Edits to a minibinder against a phage tail protein

Target, a phage tail protein (possibly a single domain of it): MELNDPSHRNGYFEVDDIDGWWKAPSRKSRDSSRPNADGDFGSVDNYEARYITIKGAFAAKSSADRWVGADILSSLLSSGPQIMVVRIDGQAQWATVKLVDNPEMNWTAYKLLEYSIQVKAVDPRKYGNAEVFSASVGSAAVTVFQRGTYPSLPVITISGNMPGGYKLTKGGQIVSVTAPLASSQIHTLDMATGILRINGAVVTGGLNDYQWNTIEPGLGQAIALAPLTTGIGTAAIEVTDTYI

Starting minibinder, 68 residues: MRAFQSFDAADDGEFEFDILGRRIRVRRERLDDGRVRITIRWPDDGEELTIRVRDDDPRILRIIDIDD

Co-folded model of the target and the binder:
Amino acid sequence: MELNDPSHRNGYFEVDDIDGWWKAPSRKSRDSSRPNADGDFGSVDNYEARYITIKGAFAAKSSADRWVGADILSSLLSSGPQIMVVRIDGQAQWATVKLVDNPEMNWTAYKLLEYSIQVKAVDPRKYGNAEVFSASVGSAAVTVFQRGTYPSLPVITISGNMPGGYKLTKGGQIVSVTAPLASSQIHTLDMATGILRINGAVVTGGLNDYQWNTIEPGLGQAIALAPLTTGIGTAAIEVTDTYI
Amino acid sequence: MRAFQSFDAADDGEFEFDILGRRIRVRRERLDDGRVRITIRWPDDGEELTIRVRDDDPRILRIIDIDD
């Protein structure tokens, strides 16, 4: 649905304070014997959901127009998960959030509807832009880079003809797929879930090795594509700048 | 000054609006891999953010643009 211009016919929303966007989220309590304690520091499994509190006011054109701001705020509670974008000095990051309680509203100020809303990001990571890197059979490994500060979980699209399947090697660790890749097919690996799709359809049983799934922040990591038996192909590795 | 705009981008298309003198253009399109691409542009600054999600009905809750 398109917004009517001017979308600010009745006023506009100001933000006075954002709490929880720039802080690390709370870490999970560790009461067990520490499975994965040495290997999984910094993973999303070590963080609780991110809670963000946004305070400000709807600056209405009239005191009566404050109801328009209230209706908009109330509608956010029923909308389900939404994308929140914060841009500072030309740098933008985003997260998926959901309102977790009724907005607080204060009607006492002239032409202002003061508000406080709290949102929850079940996925506590923040994201920037994405970049696509290509690795081809027979070529040197591609250096894959992300500008974020937290491990990134790429989406990898593989095309070509590799009837015995293929492997993607990063730092001596292997992700391998034994499902055949025909020239009429596109494989998609979602490294966040370990789900393989062939021409968009979820497939079970084709992913054999899964020894790595992240792109670390820093100088870059070399990734190579090779067939398990024979063939040619290209992997498009989509990496999103990731932050915590 | 800090400001935000909430809008519903449920349909494919392109929208442009102005928040306190700052133009923002938002484009939503469905990709062949089943994901939705949302492109946010700030034409006055030449900046762009591209978001790709698998959610069938992504909406933008807030665009909060902070200037110093």

The site consisted mostly of target β-strands. In the starting design, the binder's sixth strand paired backbone to backbone with target I83, V85 and R87, while its fourth and fifth strands covered a hydrophobic patch formed by target I83, V85, A92 and W94. Salt bridges joined binder D45 and D65 to target R87, and binder R35 and R52 to target E238.

All structures and changes in binding described here were computed by a model that assessed predicted interfaces, and none was measured. Each variant was made by editing the best binder so far, called the current lead, and was compared with it.

I19->L gave a better predicted binder than the starting design. On the binder's second strand, I19 had rested against target H8, whereas leucine only grazed it. Elsewhere, binder S6 gained a backbone hydrogen bond to target N4. Leucine keeps the hydrophobic bulk but branches farther from the backbone, which may have let the nearby strands settle differently, although its own contacts did not explain the gain. This variant became the current lead.

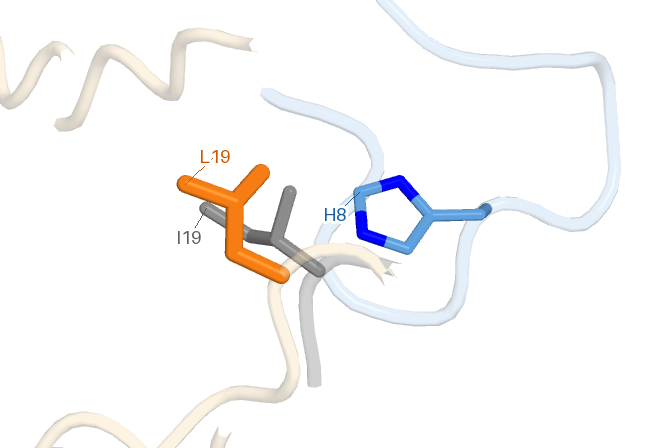
I19->L beside target H8, with the old side chain in gray, the new one in orange and target residues in blue. These views use one predicted model apiece and draw its polar contacts as dashes; the text follows the consensus of the predictions, so the two can differ.

Q5->E + D32->P also made a better predicted binder. On the first strand, binder Q5 had lain against target N4, while the glutamate reached target R9 and formed a salt bridge. Binder position 32, in a loop, had no lasting target contact before or after, though proline may have stiffened that loop. Binder D8 replaced S6 in hydrogen bonding to target N4, binder T50 paired with the backbone of target A130, and binder R54 gained a salt bridge to target D190. Charge pairing plausibly helped, but neither edit was tested alone. Both were carried forward.

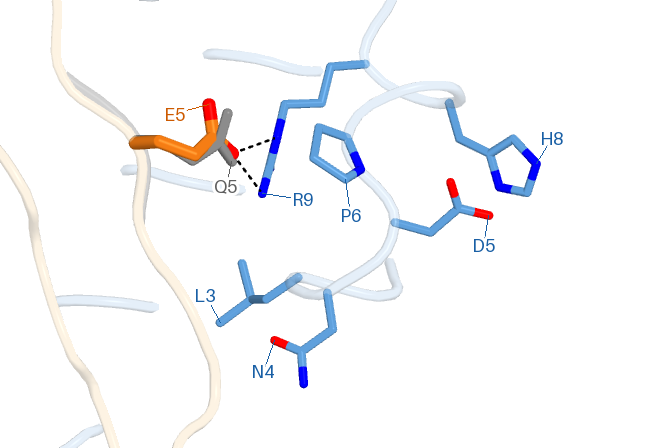
Q5->E among target L3, N4, D5, P6, H8 and R9.

R35->K left predicted binding about the same. On the fourth strand, binder R35 had formed a salt bridge with target E238, whereas the shorter lysine sat near the like charge of target R197. Binder R37 took up the bridge to target E238, and binder D33 came against target T188, which may have offset the loss. The current lead was retained.

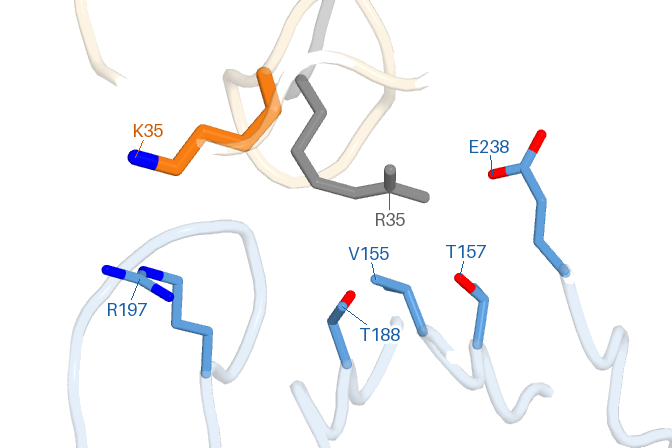
R35->K with target V155, T157, T188, R197 and E238.

The variant F4->M + S6->R + R22->Q was a far poorer predicted binder. On the first strand, methionine kept the backbone pairing of binder F4 with target F13 and its packing against target F13, V15 and Y115, but no longer reached I117. Binder S6 had touched target L76 and made a backbone hydrogen bond to target R9; the much longer arginine bonded to target S75 and S79 instead. On the third strand, glutamine removed a positive charge near target R87, which would ordinarily be helpful. The salt bridge from binder E5 to target R9 disappeared. A disturbed first strand was one possible cause, but no single edit could be blamed, and the variant was dropped.

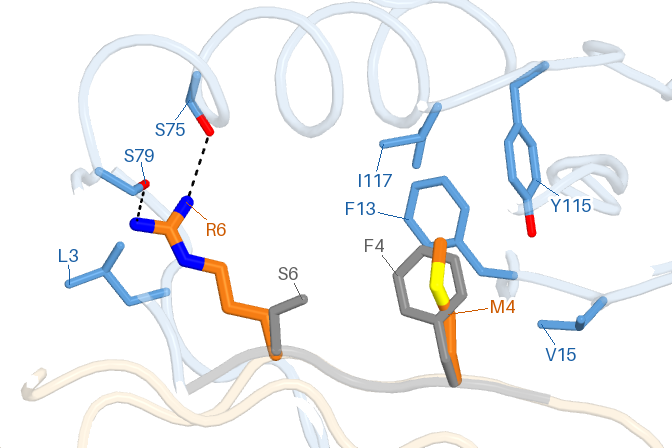
F4->M and S6->R with target L3, F13, V15, S75, S79, Y115 and I117.

R2->L + P58->V produced a poorer predicted binder. Near the start of the first strand, leucine preserved the backbone pairing and packing with target V15, but lacked the arginine's hydrogen bond to the backbone of target D16. In the loop before the sixth strand, binder P58 had contacted target Q82 and I83, and valine kept only I83. The links from binder E5 to target R9 and from binder D8 to target N4 were lost too. These polar losses may together have mattered in this pose, and the pair was set aside.

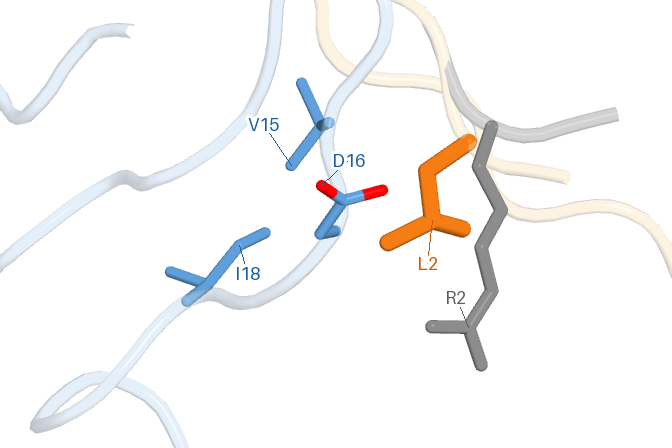
R2->L beside target V15, D16 and I18.

With R59->N alone, the design was a poorer predicted binder. Binder R59, on the sixth strand, had only brushed target P81, and asparagine made no persistent contact. So small a local change did not explain the result. Farther away, binder E5 lost its salt bridge to target R9, binder D8 its hydrogen bond to target N4, and binder D65 its packing against target R87, suggesting an indirect effect on how this particular design sat. The current lead stayed in place.

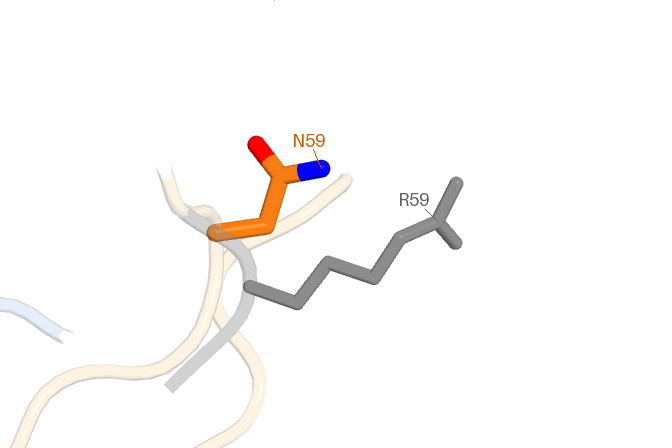
R59->N, with no target residue near enough to be drawn.

E47->K + L61->H + D68->E yielded a poorer predicted binder. Binder position 47, on the fifth strand, only grazed target R87 and G90 with either charge. On the sixth strand, binder L61 had packed against target I83, while the more polar histidine merely skimmed target P81, and neighbouring binder I60 lost its backbone pairing with target I83. At the binder's C-terminus, position 68 went from faint contact with target D89 to backbone pairing with target R87. Loosening around the hydrophobic target I83 may have outweighed that addition. None of these edits was kept.

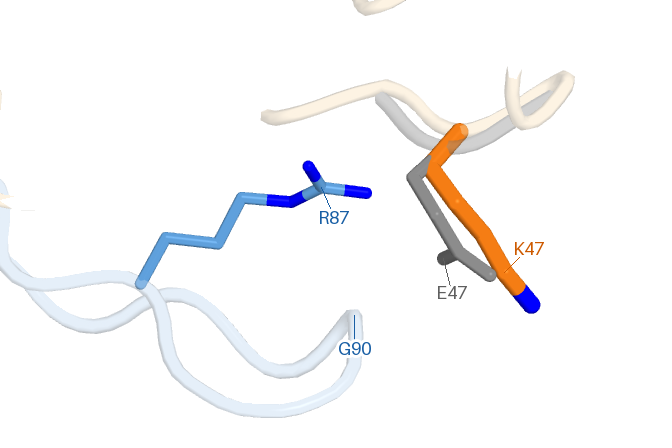
E47->K near target R87 and G90.

F4->M + R59->N + R62->I gave a better predicted binder. Methionine again held target F13, V15 and Y115 without reaching I117. This time binder N59 lay against target Q82 and paired with the backbone of target I83. Binder R62 had hydrogen bonded to target Q82, touched M84 and paired with I83 and V85; isoleucine instead packed against target V85, and the backbone pairing passed to binder L61. The pose shifted, with the sixth strand apparently sliding by one residue. Binder M1, R2 and F7 gained contacts with target E14, I88 and L3, respectively, while the salt bridge from binder E5 to target R9 was among the losses.

Isoleucine is hydrophobic and favors strands, so it may have supported an alignment in which binder N59, unfavorable alone, became useful. R62->I was never tested separately, however, and the credit belonged to the combination. All three edits entered the current lead.

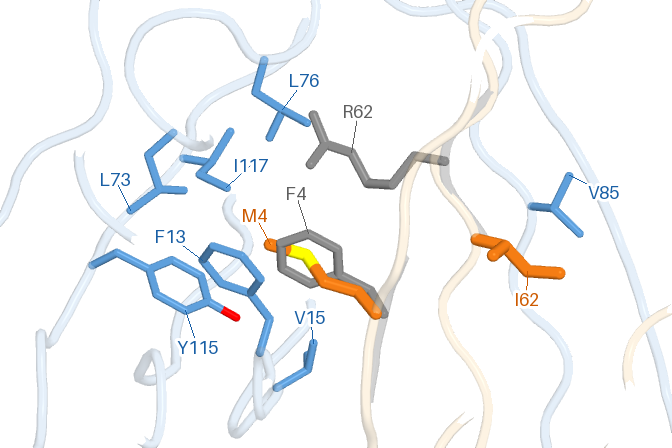
F4->M and R62->I with target F13, V15, L73, L76, V85, Y115 and I117.

The variant D8->F + D55->E + I60->M was a poorer predicted binder. Binder position 8, on the first strand, paired with the backbone of target E2 regardless of side chain. In a loop, binder D55 had lightly touched target P81, and the longer glutamate approached the like charge of target D190. Binder I60 had packed against target I83, whereas methionine paired with that residue's backbone and lay against target L76 and Q82. Binder M1, R2 and M4 lost their packing against target E14, I88 and V15, respectively. Either charge repulsion or displaced strands could have contributed, and the variant was discarded.

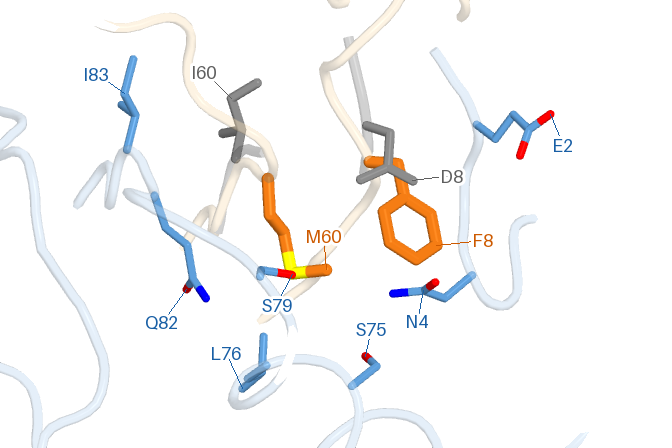
I60->M and D8->F with target E2, N4, S75, L76, S79, Q82 and I83.

R2->L on its own made neither a better nor a poorer predicted binder. Leucine retained the backbone pairing with target V15 and the packing against target V15 and I88, and added target I18. In this pose, the position appeared to need its backbone bond and some aliphatic bulk, which both residues supplied. The current lead kept arginine.

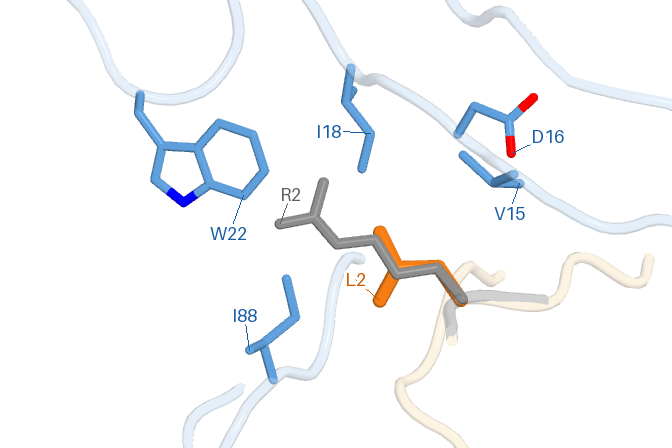
R2->L with target V15, D16, I18, W22 and I88.

R2->H + R54->S + I64->L resulted in a poorer predicted binder. Histidine preserved the contacts of binder R2 with target V15 and I88. Serine at binder loop position 54 removed a like charge near target R197 but also gave up the packing against it. On the sixth strand, leucine met target R87 more fully than binder I64 had. Elsewhere, binder F17, R35 and E48 lost contacts with target L3, V155 and N129, respectively. These scattered losses may have outweighed any relief of repulsion, and the edits were not retained.

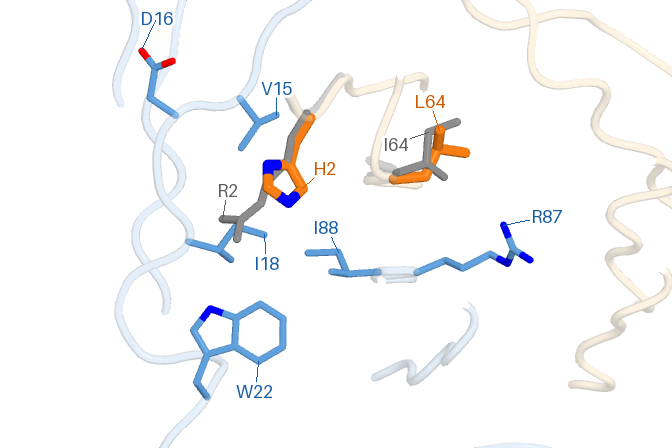
R2->H and I64->L with target V15, D16, I18, W22, R87 and I88.

After F15->L + R35->V + R52->E, the design was again a poorer predicted binder. On the second strand, binder F15 had covered target M1 and L3, while leucine touched target P6 in a shifted pose. Binder R35 and R52, on the fourth and fifth strands, had both formed salt bridges with target E238. Valine made no stable contact, also giving up target V155, and glutamate placed a negative charge beside target E238. Replacing attraction with repulsion was a likely cost, though it could not be separated from the loss of the aromatic ring. The current lead was unchanged.

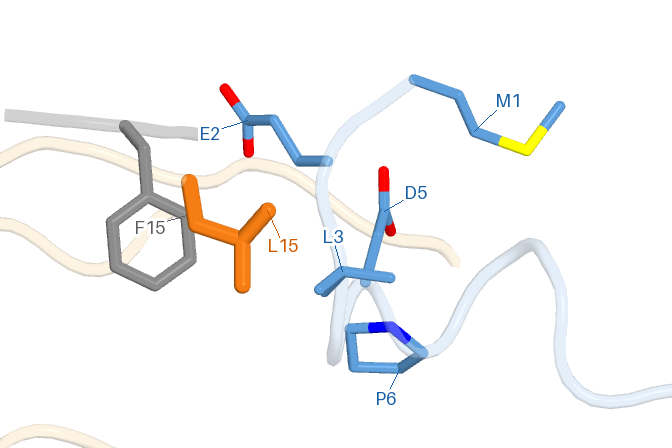
F15->L with target M1, E2, L3, D5 and P6.

F15->E + F17->L + L61->N made a far poorer predicted binder. Binder F15 had packed against target M1 and L3, and binder F17 against target L3; neither replacement maintained a target contact. Binder L61 had paired with the backbones of target I83 and V85. Asparagine kept only the pairing with I83, settling against target L77 and Q82 and hydrogen bonding to the L77 backbone. Uncovering the target's hydrophobic N-terminal residues while disturbing the sixth strand may explain the size of the decline. The variant was dropped.

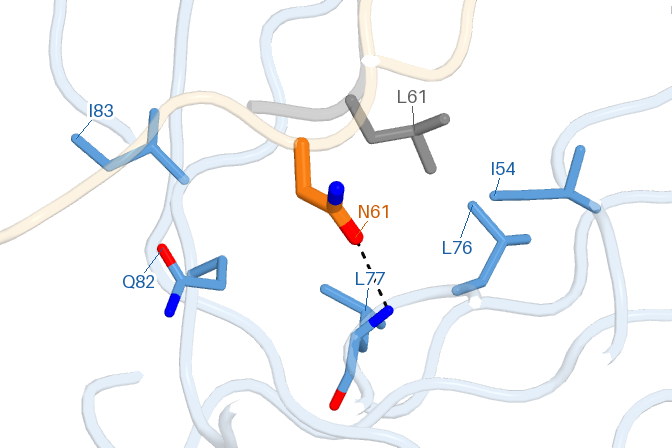
L61->N with target I54, L76, L77, Q82 and I83.

R2->L + L20->R + I64->V was about as good a predicted binder as the current lead. Binder L2 again added target I18. At binder loop position 20, arginine lay against target Y12 as leucine had, perhaps through its aliphatic stem. Binder position 64 only skimmed target R87 with either side chain. The largely preserved contacts were consistent with the neutral result, and no edit was adopted.

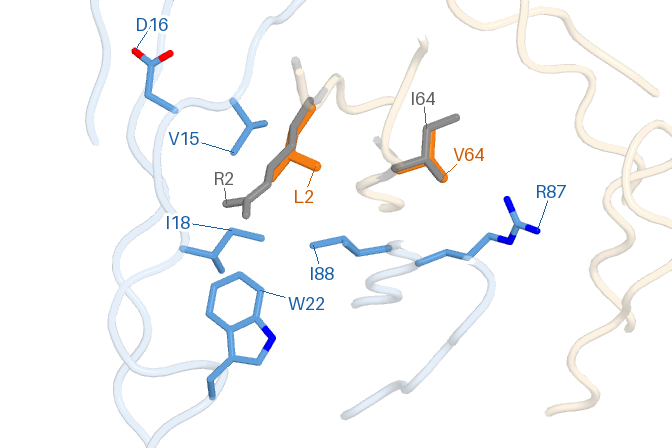
R2->L and I64->V with target V15, D16, I18, W22, R87 and I88.

R2->L + R52->F + P58->V gave a comparable predicted binder. Leucine reached target I18 as before, and binder position 58 remained in faint contact with target I83. Phenylalanine gave up the salt bridge of binder R52 but packed against target A130, V132 and E238. Binder T50 gained backbone pairing with target A130, while binder F7, F15 and F17 lost contacts at the target's N-terminus. Gains and losses seemed to balance, and the current lead stood.

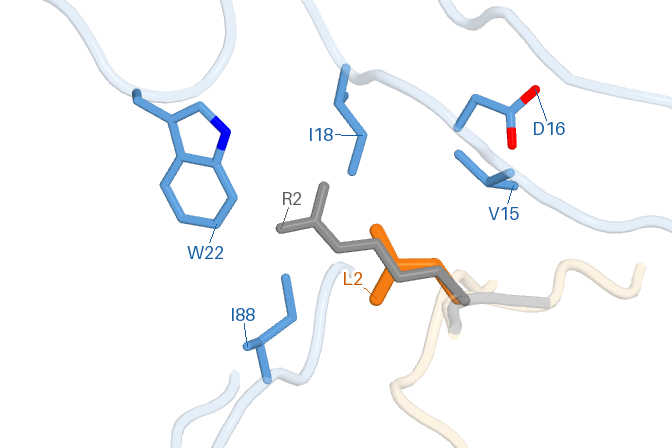
R2->L among target V15, D16, I18, W22 and I88.

D33->N + P58->V left predicted binding essentially unchanged. In a loop, binder D33 had grazed target T157, T188 and G200, while the neutral asparagine packed against T157 and hydrogen bonded to it. Binder V58 sat more closely against target I83 than proline had. However, binder F7 and F17 parted from target L3, and binder E48 lost its hydrogen bond to target N129, possibly cancelling those gains. Neither edit was kept.

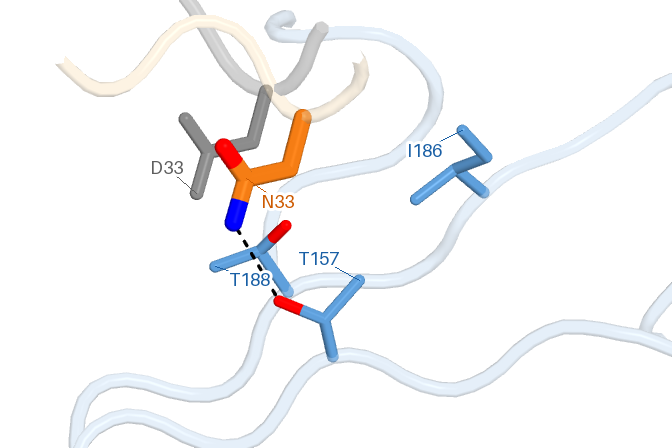
D33->N with target T157, I186 and T188.

The best design overall carried F4->M + Q5->E + I19->L + D32->P + R59->N + R62->I. It was a far better predicted binder than the start, and its interface was modelled with confidence.

Final sequence: MRAMESFDAADDGEFEFDLLGRRIRVRRERLPDGRVRITIRWPDDGEELTIRVRDDDPNILIIIDIDD

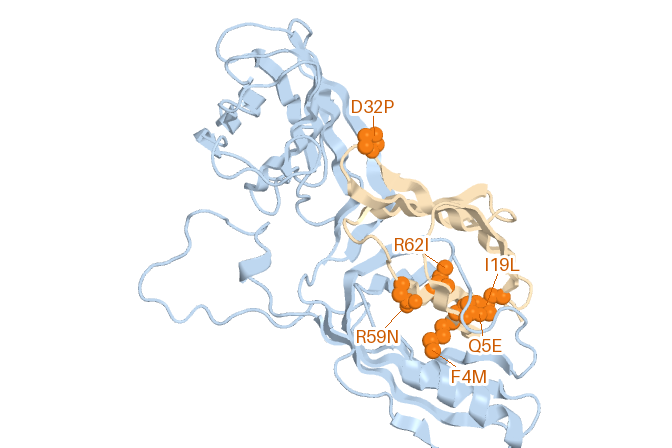
The whole final complex, with the target in pale blue, the binder in pale orange and the side chains that differ from the start as orange spheres.

The predictions favored a binder that paired with the backbones of exposed target strands. Binder R2 and M4 paired with target V15 and F13, binder S6 and D8 with target N4 and E2, and binder N59, L61, I63 and D65 ran along target I83, V85 and R87. Binder position 2 accepted arginine or leucine in the final pose, and position 4 carried a large hydrophobic side chain. Binder N59 was favored only in company with M4 and I62. Binder L19 and the pair E5 and P32 also improved predicted binding, although the E5 salt bridge did not survive the change of pose.

Around these strands, the favored design placed hydrophobic binder I40, W42, L49, I51, V53, I60 and I62 over the patch of target I83, V85, A92 and W94, and aromatic binder F7, F15 and F17 against target M1 and L3. Acidic binder D45 and E47 faced target R87, and basic binder R35 and R52 faced target E238, though phenylalanine at position 52 was tolerated in one combination. The predictions argued against an acid near target E238 or D190, arginine at binder position 6, polar residues at binder position 61, and removal of the rings at binder positions 15 and 17, with the caution that each of these came from variants carrying several edits.